The target was an HTH LytTR-type domain-containing protein, with the sequence: MARLGTSIHQDAISIKNSLSVFQIPFKNILFFETSDIVHKIKLHTITEKIEFYSSLKQIEKVDKRLFRCHKSFIINPQNVKQIDKTNNLVIFDNGENCFISKLKIKDLTKKFDDFRKK

The starting nanobody, numbered sequentially along its chain, was: EVQLVESGGGLVQPGRSLTLSCAASGFTFSKATMGWYRQAPGKQRELVAAISKYGTYYADSVKGRFTISRDNAKNSIYLQMNSLRPEDTALYYCAARKSYLGSDYWGQGTQVTVSS

Predicted starting complex, target first:
Amino acid sequence: MARLGTSIHQDAISIKNSLSVFQIPFKNILFFETSDIVHKIKLHTITEKIEFYSSLKQIEKVDKRLFRCHKSFIINPQNVKQIDKTNNLVIFDNGENCFISKLKIKDLTKKFDDFRKK
Amino acid sequence: EVQLVESGGGLVQPGRSLTLSCAASGFTFSKATMGWYRQAPGKQRELVAAISKYGTYYADSVKGRFTISRDNAKNSIYLQMNSLRPEDTALYYCAARKSYLGSDYWGQGTQVTVSS
Repeated sequence: MARLGTSIHQDAISIKNSLSVFQIPFKNILFFETSDIVHKIKLHTITEKIEFYSSLKQIEKVDKRLFRCHKSFIINPQNVKQIDKTNNLVIFDNGENCFISKLKIKDLTKKFDDFRKK
Repeated sequence: EVQLVESGGGLVQPGRSLTLSCAASGFTFSKATMGWYRQAPGKQRELVAAISKYGTYYADSVKGRFTISRDNAKNSIYLQMNSLRPEDTALYYCAARKSYLGSDYWGQGTQVTVSS
């Protein structure tokens, strides 16, 4: 069973599935979601969608910069374009979006402010 | 019940133009994120352009040459591809992601071949 890993020489995550091994730069990660396929996660990068065996619980442990915004979604806050507070959506640069709970919106907004200070 | 039907692919010479079309049905079109992906032999499928109510997106390799547009009355998106290059050769897929927790939906693809 393929597992999520981290490369020590590049700021990247290593992902394996039955067809390929992927090195995904952290800056390219948009969000992870539960898949329609049981026990699979779908990773959305800027340009690709990659499925692999894992759980959101496991993914939360990979990197503290990832943010669990919903029971079904973990996002990379560095790639959030905007938050639509009316529809409770996080929108990414490539036009994709995912749901964020109302309680998590405040937490995410605070993370935005922290990222801007860098 | 979601259907995405692409058209407009073909064989063209470098420097020429093509317009791809995608007709959609089975979902609330105006709320979906729609996009064009492409897959060349031996490569992963990659996002080329996307459109939603929040704006448009273009991959760096196509910026300035390709334009995505949407016609809500016809439930269609288009990809105007100008100044085509051999490296644009691929199977082009229309894609839809329904808002929120919806699944991704894909068309069957339309082949674009750029060759002299």

All structures and outcomes described here were computed by a structure prediction model rather than measured, and real binding may differ.

The first design combined Y54D in the binder's CDR2 with L101F in CDR3. Y54 had hydrogen-bonded to target D84 and lain against D84 and I91, while L101 had rested on target F73. The design scored far below the starting nanobody, which remained the current lead. No reliable pose emerged, but an aspartate would plausibly repel target D84.

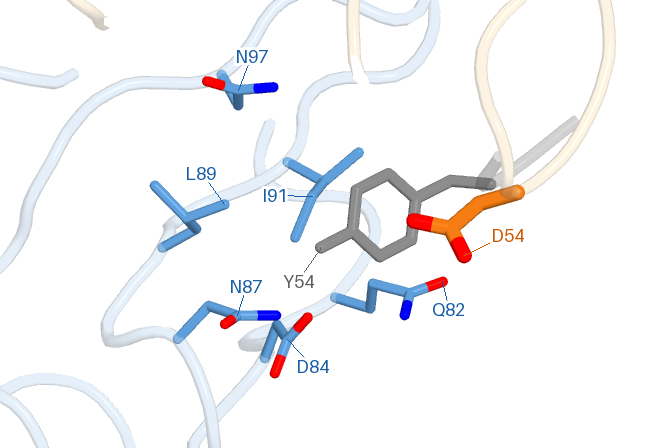
Y54D laid onto the lead's pose near target D84 and I91, with the old side chain gray, the new one orange and target residues blue. Each close-up shows one of several predicted models, with close polar atoms joined by dashes; the description keeps to bonds found in a majority of the models.

L101P and S103Y replaced the leucine on target F73 and a CDR3 serine hydrogen-bonded to target D36. This pair scored below the current lead. Its placement was uncertain, though proline may have restricted the loop, or tyrosine crowded it.

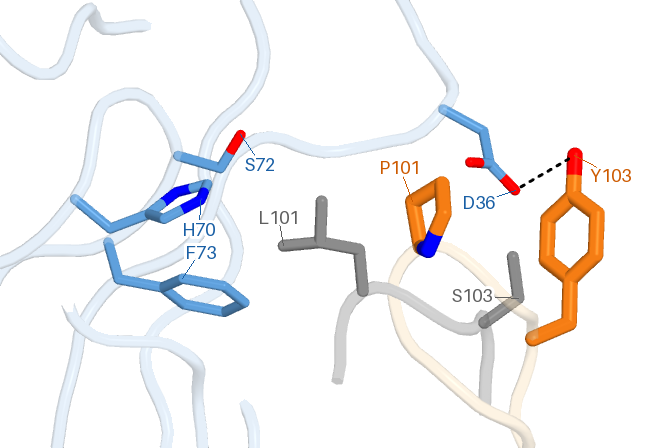
L101P and S103Y near target D36 and F73.

Y54F removed the hydroxyl from the ring beside target D84, and S99G trimmed a CDR3 residue that grazed target N97. The result scored below the current lead and gave no dependable contacts. Phenylalanine cannot donate tyrosine's hydrogen bond, a possible cost that could not be separated from that of S99G.

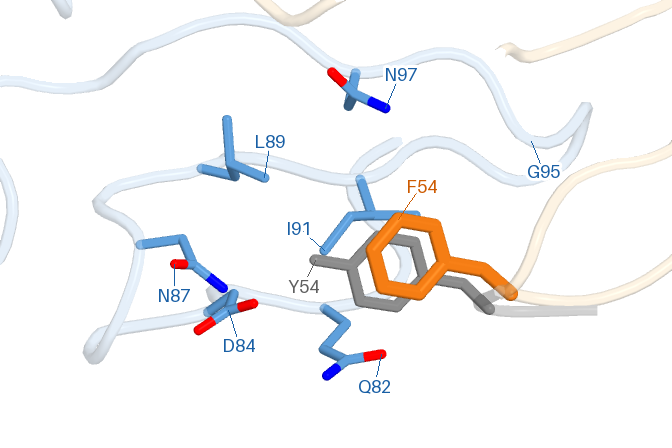
Y54F beside target D84 and I91.

S103Y was next paired with D104E. S103 had bonded to target D36, while its CDR3 neighbor D104 had formed salt bridges with target K42 and K49, close to the acidic E33 and E96. Together the mutations scored below the current lead. The geometry was unresolved, but glutamate's extra length may have misplaced the charge, or the tyrosine may have been too bulky.

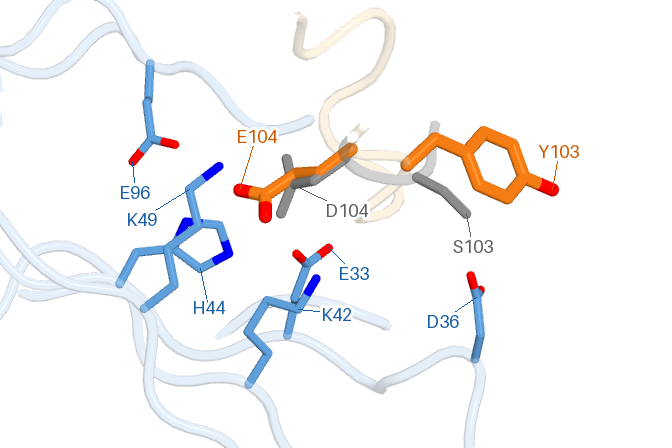
D104E and S103Y overlaid on the lead's pose, with target D36, K42 and K49.

R97H altered a CDR3 arginine that lay against target F31 and formed a salt bridge with E33, and S99G removed the side chain near target N97. The design scored far below the current lead, without a trustworthy pose. Histidine, shorter and mostly neutral, would probably not sustain that salt bridge.

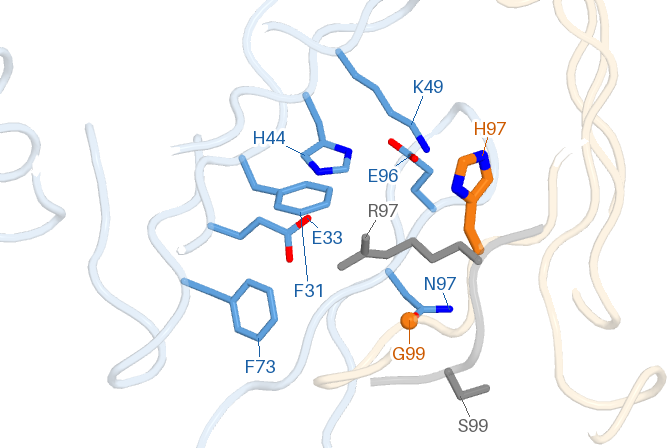
R97H and S99G on the lead's pose, near target F31, E33 and N97.

S52F enlarged a CDR2 residue that brushed target G95, while D104P replaced the partner of target K42 and K49. This combination scored far below the current lead and could not be placed with confidence. Proline offered the lysines no charge, and a phenyl ring may not have fitted so near the target's backbone.

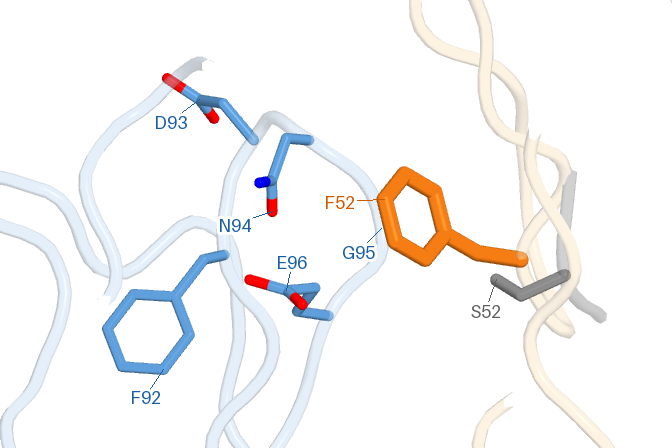
S52F superimposed on the lead's pose, beside target N94 and G95.

R97K and S99H changed the arginine at target F31 and E33 and the serine beside target N97. The pair scored far below the current lead, leaving its contacts undefined. Lysine kept the charge but lacked arginine's flat, multiply hydrogen-bonding guanidinium group, which may have mattered, as may the added histidine.

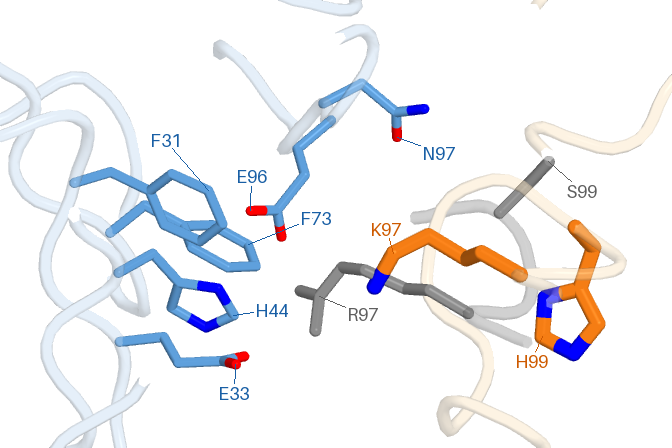
R97K and S99H with target F31, E33 and N97.

Y54T and Y100D replaced two tyrosines, one against target D84 and I91, the other reaching from CDR3 to target L89 and F99. The design scored far below the current lead. No clear pose was obtained, but threonine was probably too short to reach target D84, and aspartate would have brought charge to a hydrophobic patch.

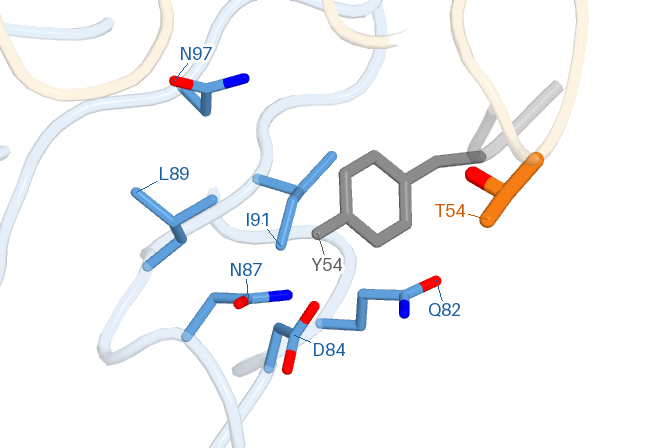
Y54T laid onto the lead's pose, facing target D84 and I91.

R97K with D104S altered both the arginine paired with target E33 and the aspartate paired with target K42 and K49. It scored far below the current lead, with no settled arrangement. Disruption of these complementary charges was a reasonable explanation, although neither mutation was isolated.

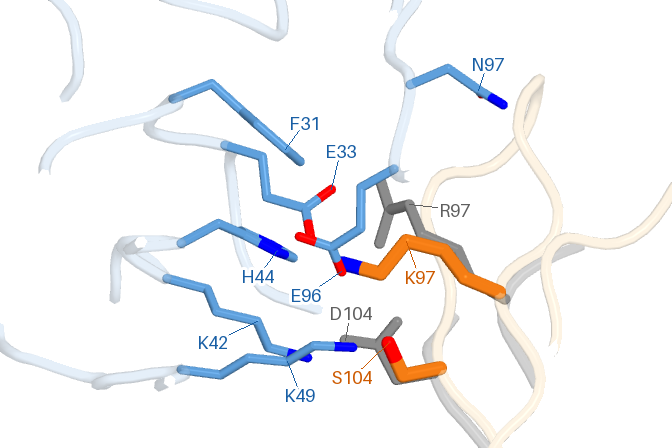
R97K and D104S on the lead's pose, among target E33, K42 and K49.

K31T changed a CDR1 residue with no consistent target contact, and L101G removed the side chain resting on target F73. This design scored above the current lead and replaced it, so both mutations were carried forward. Binder T31 still made no stable contact, G101 only skimmed target E33, F73, N97 and F99, and binder S103 lost its hydrogen bond to target D36. These contacts did not explain the gain, though glycine may have let CDR3 settle more comfortably.

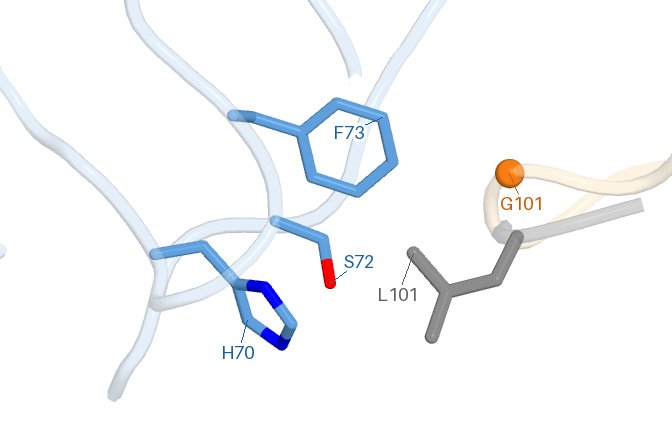
L101G near target H70, S72 and F73.

On this background, Y57S removed a CDR2 ring lying against target I46 and N94, and G101N added a side chain where glycine had lightly touched target F73 and its surroundings. The design scored far below the current lead. Its pose was unreliable, so lost aromatic packing and reduced loop freedom remained only possible causes.

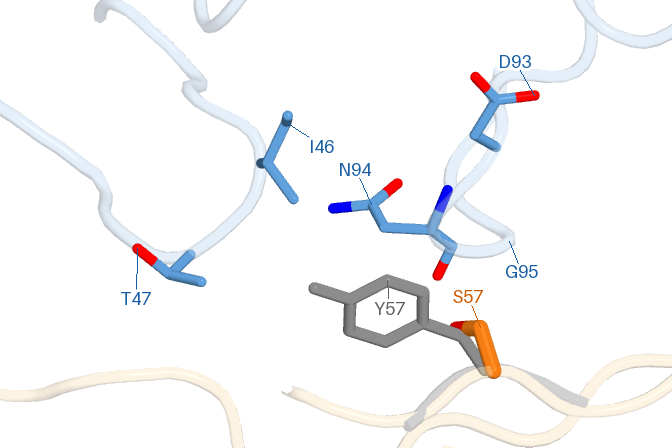
Y57S overlaid on the lead's pose, next to target I46 and N94.

R97K and D104E preserved both charges while changing their geometry. In the current lead, R97 formed salt bridges with target E33 and E96, near K49, and D104 with target K42 and K49. The variant scored far below that lead and lacked a credible pose. Charge alone was apparently insufficient, suggesting that reach or shape mattered at one or both positions.

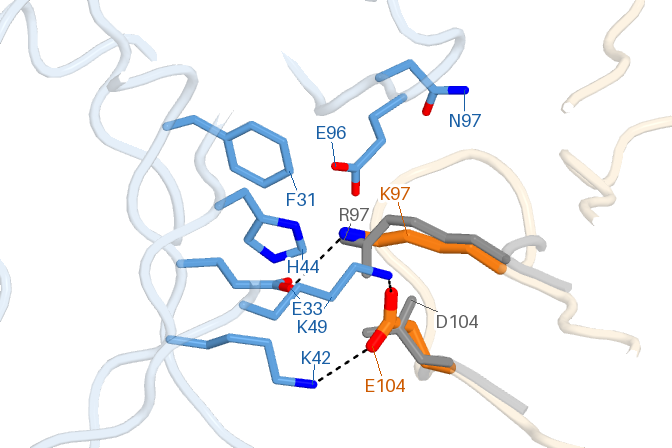
D104E and R97K among target E33, K42, K49 and E96.

S52Y put a large ring at the position that brushed target G95, and R97S shortened the partner of target E33 and E96. These mutations scored far below the current lead. New contacts could not be assigned, but serine could not replace the salt bridges, and tyrosine may have caused crowding.

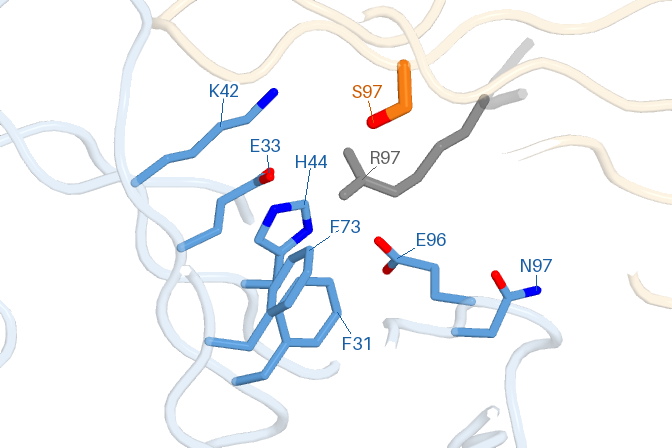
R97S with target F31, E33 and E96.

Y54L and Y100M exchanged two rings for nonaromatic hydrophobic side chains. In the current lead, Y54 lay across target Q82, D84 and I91, hydrogen-bonding to D84 and, through its backbone, to target K81; Y100 covered target L89 and F99. The design scored far below the lead, its placement doubtful. Leucine probably supplied neither the broad face nor the polar tip useful at position 54.

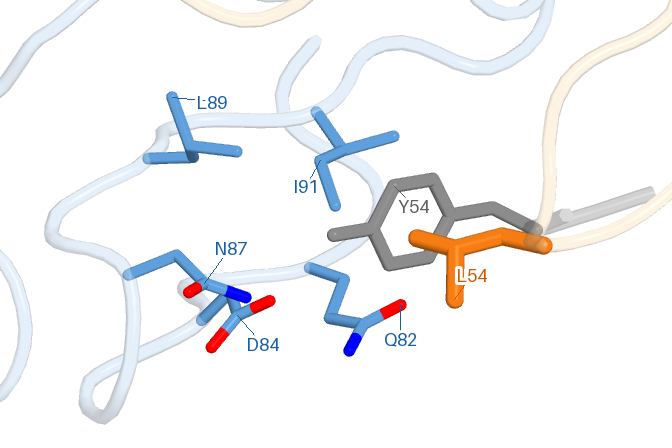
Y54L beside target Q82, D84 and I91.

R97K was then combined with G101P, affecting the salt bridges to target E33 and E96 and the glycine near target F73. Against the current lead, this scored far below, and no firm pose resulted. Every design containing K97 had fared poorly, implicating lysine, although proline could also have stiffened the loop unfavorably.

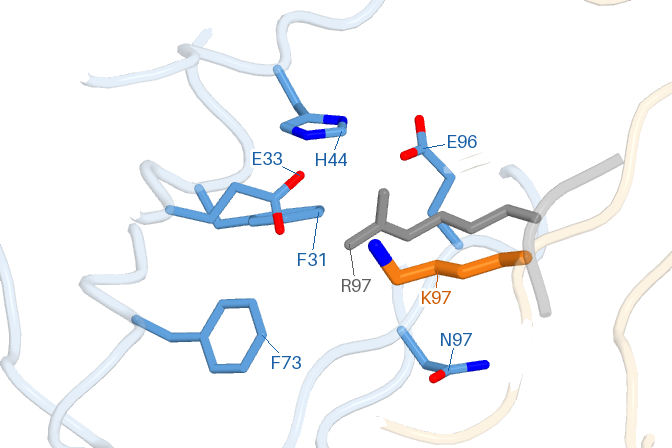
R97K near target F31, E33 and E96.

Y54L with Y100F replaced the tyrosine bonded to target D84 while keeping a ring at the position facing target L89 and F99. The pair scored far below the current lead, with contacts undetermined. The similar result with methionine or phenylalanine at position 100 pointed toward the shared Y54L, without proving it responsible.

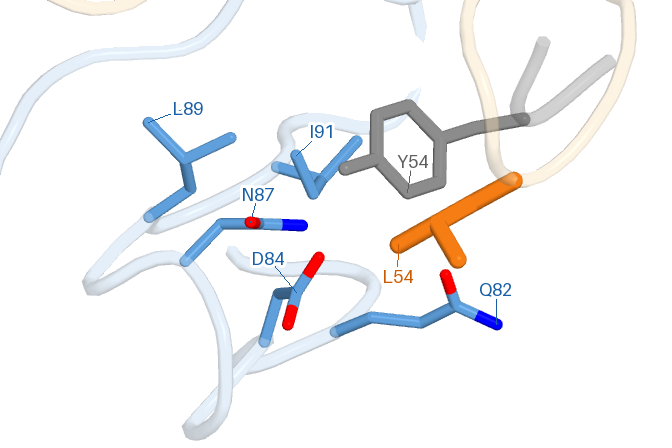
Y54L with target D84, L89 and I91.

Y100G and S103G removed the ring lying on target L89 and F99 and a serine that now only grazed target D36. The design scored far above the current lead, and both mutations were kept. The backbone of G100 hydrogen-bonded to target N97 and to the backbone of target F99, binder R97 gained packing against target E96, and G103 had no persistent contact. Losing the ring may have let CDR3 approach the target strand closely enough to pair with it, although S103G may also have contributed.

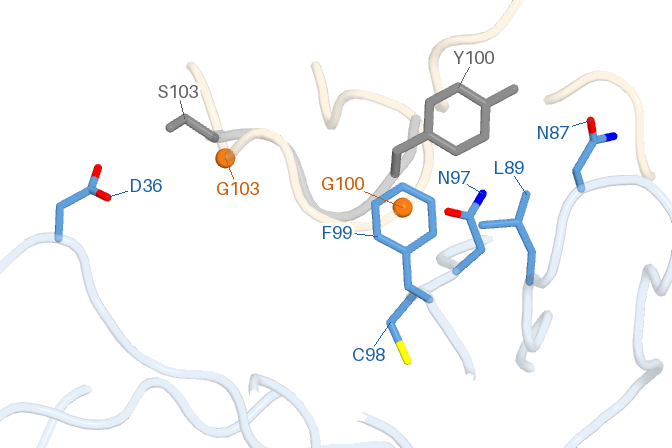
Y100G and S103G near target D36, L89, N97 and F99.

This design, carrying K31T, Y100G, L101G and S103G, was the best overall. It scored far above the starting nanobody, and its interface was predicted with moderate confidence. Its sequence was: EVQLVESGGGLVQPGRSLTLSCAASGFTFSTATMGWYRQAPGKQRELVAAISKYGTYYADSVKGRFTISRDNAKNSIYLQMNSLRPEDTALYYCAARKSGGGGDYWGQGTQVTVSS

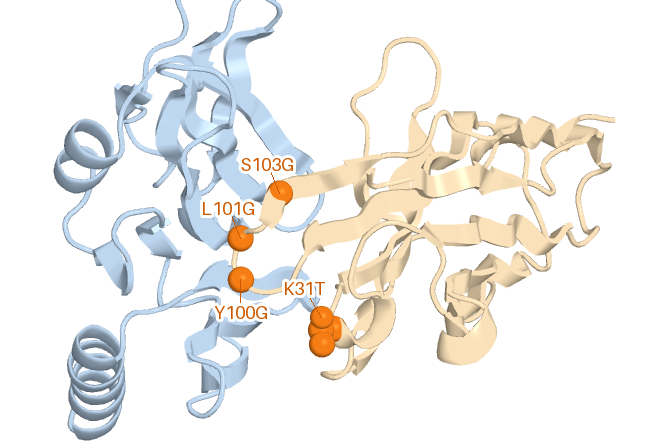
The whole final complex, with the target pale blue, the binder pale orange and side chains differing from the start as orange spheres.

Taken together, the predictions favored a binder with aromatic anchors in CDR2 and closely matched charges in CDR3. Binder Y54 supplied a ring for target Q82 and I91 and a hydroxyl for D84, while binder Y57 covered target I46 and N94. Arginine was preferred at position 97, against target F31, E33 and E96, and aspartate at 104, opposite target K42 and K49. Because mutations always came in pairs, these preferences were inferences. Three unmutated binder residues completed the modelled interface: T33 hydrogen-bonded to the backbone of target G95, framework Q44 rested on target F22, and framework L47 lay against target T47 and N94, sharing a backbone hydrogen bond with the former.

Between the charged CDR3 anchors, the predictions favored glycine at positions 100, 101 and 103, with the binder's backbone meeting the target strand at N97 and F99. They disfavored designs that replaced either CDR2 tyrosine, altered R97 or D104 even conservatively, placed a large ring at position 52, or introduced proline or added bulk in CDR3.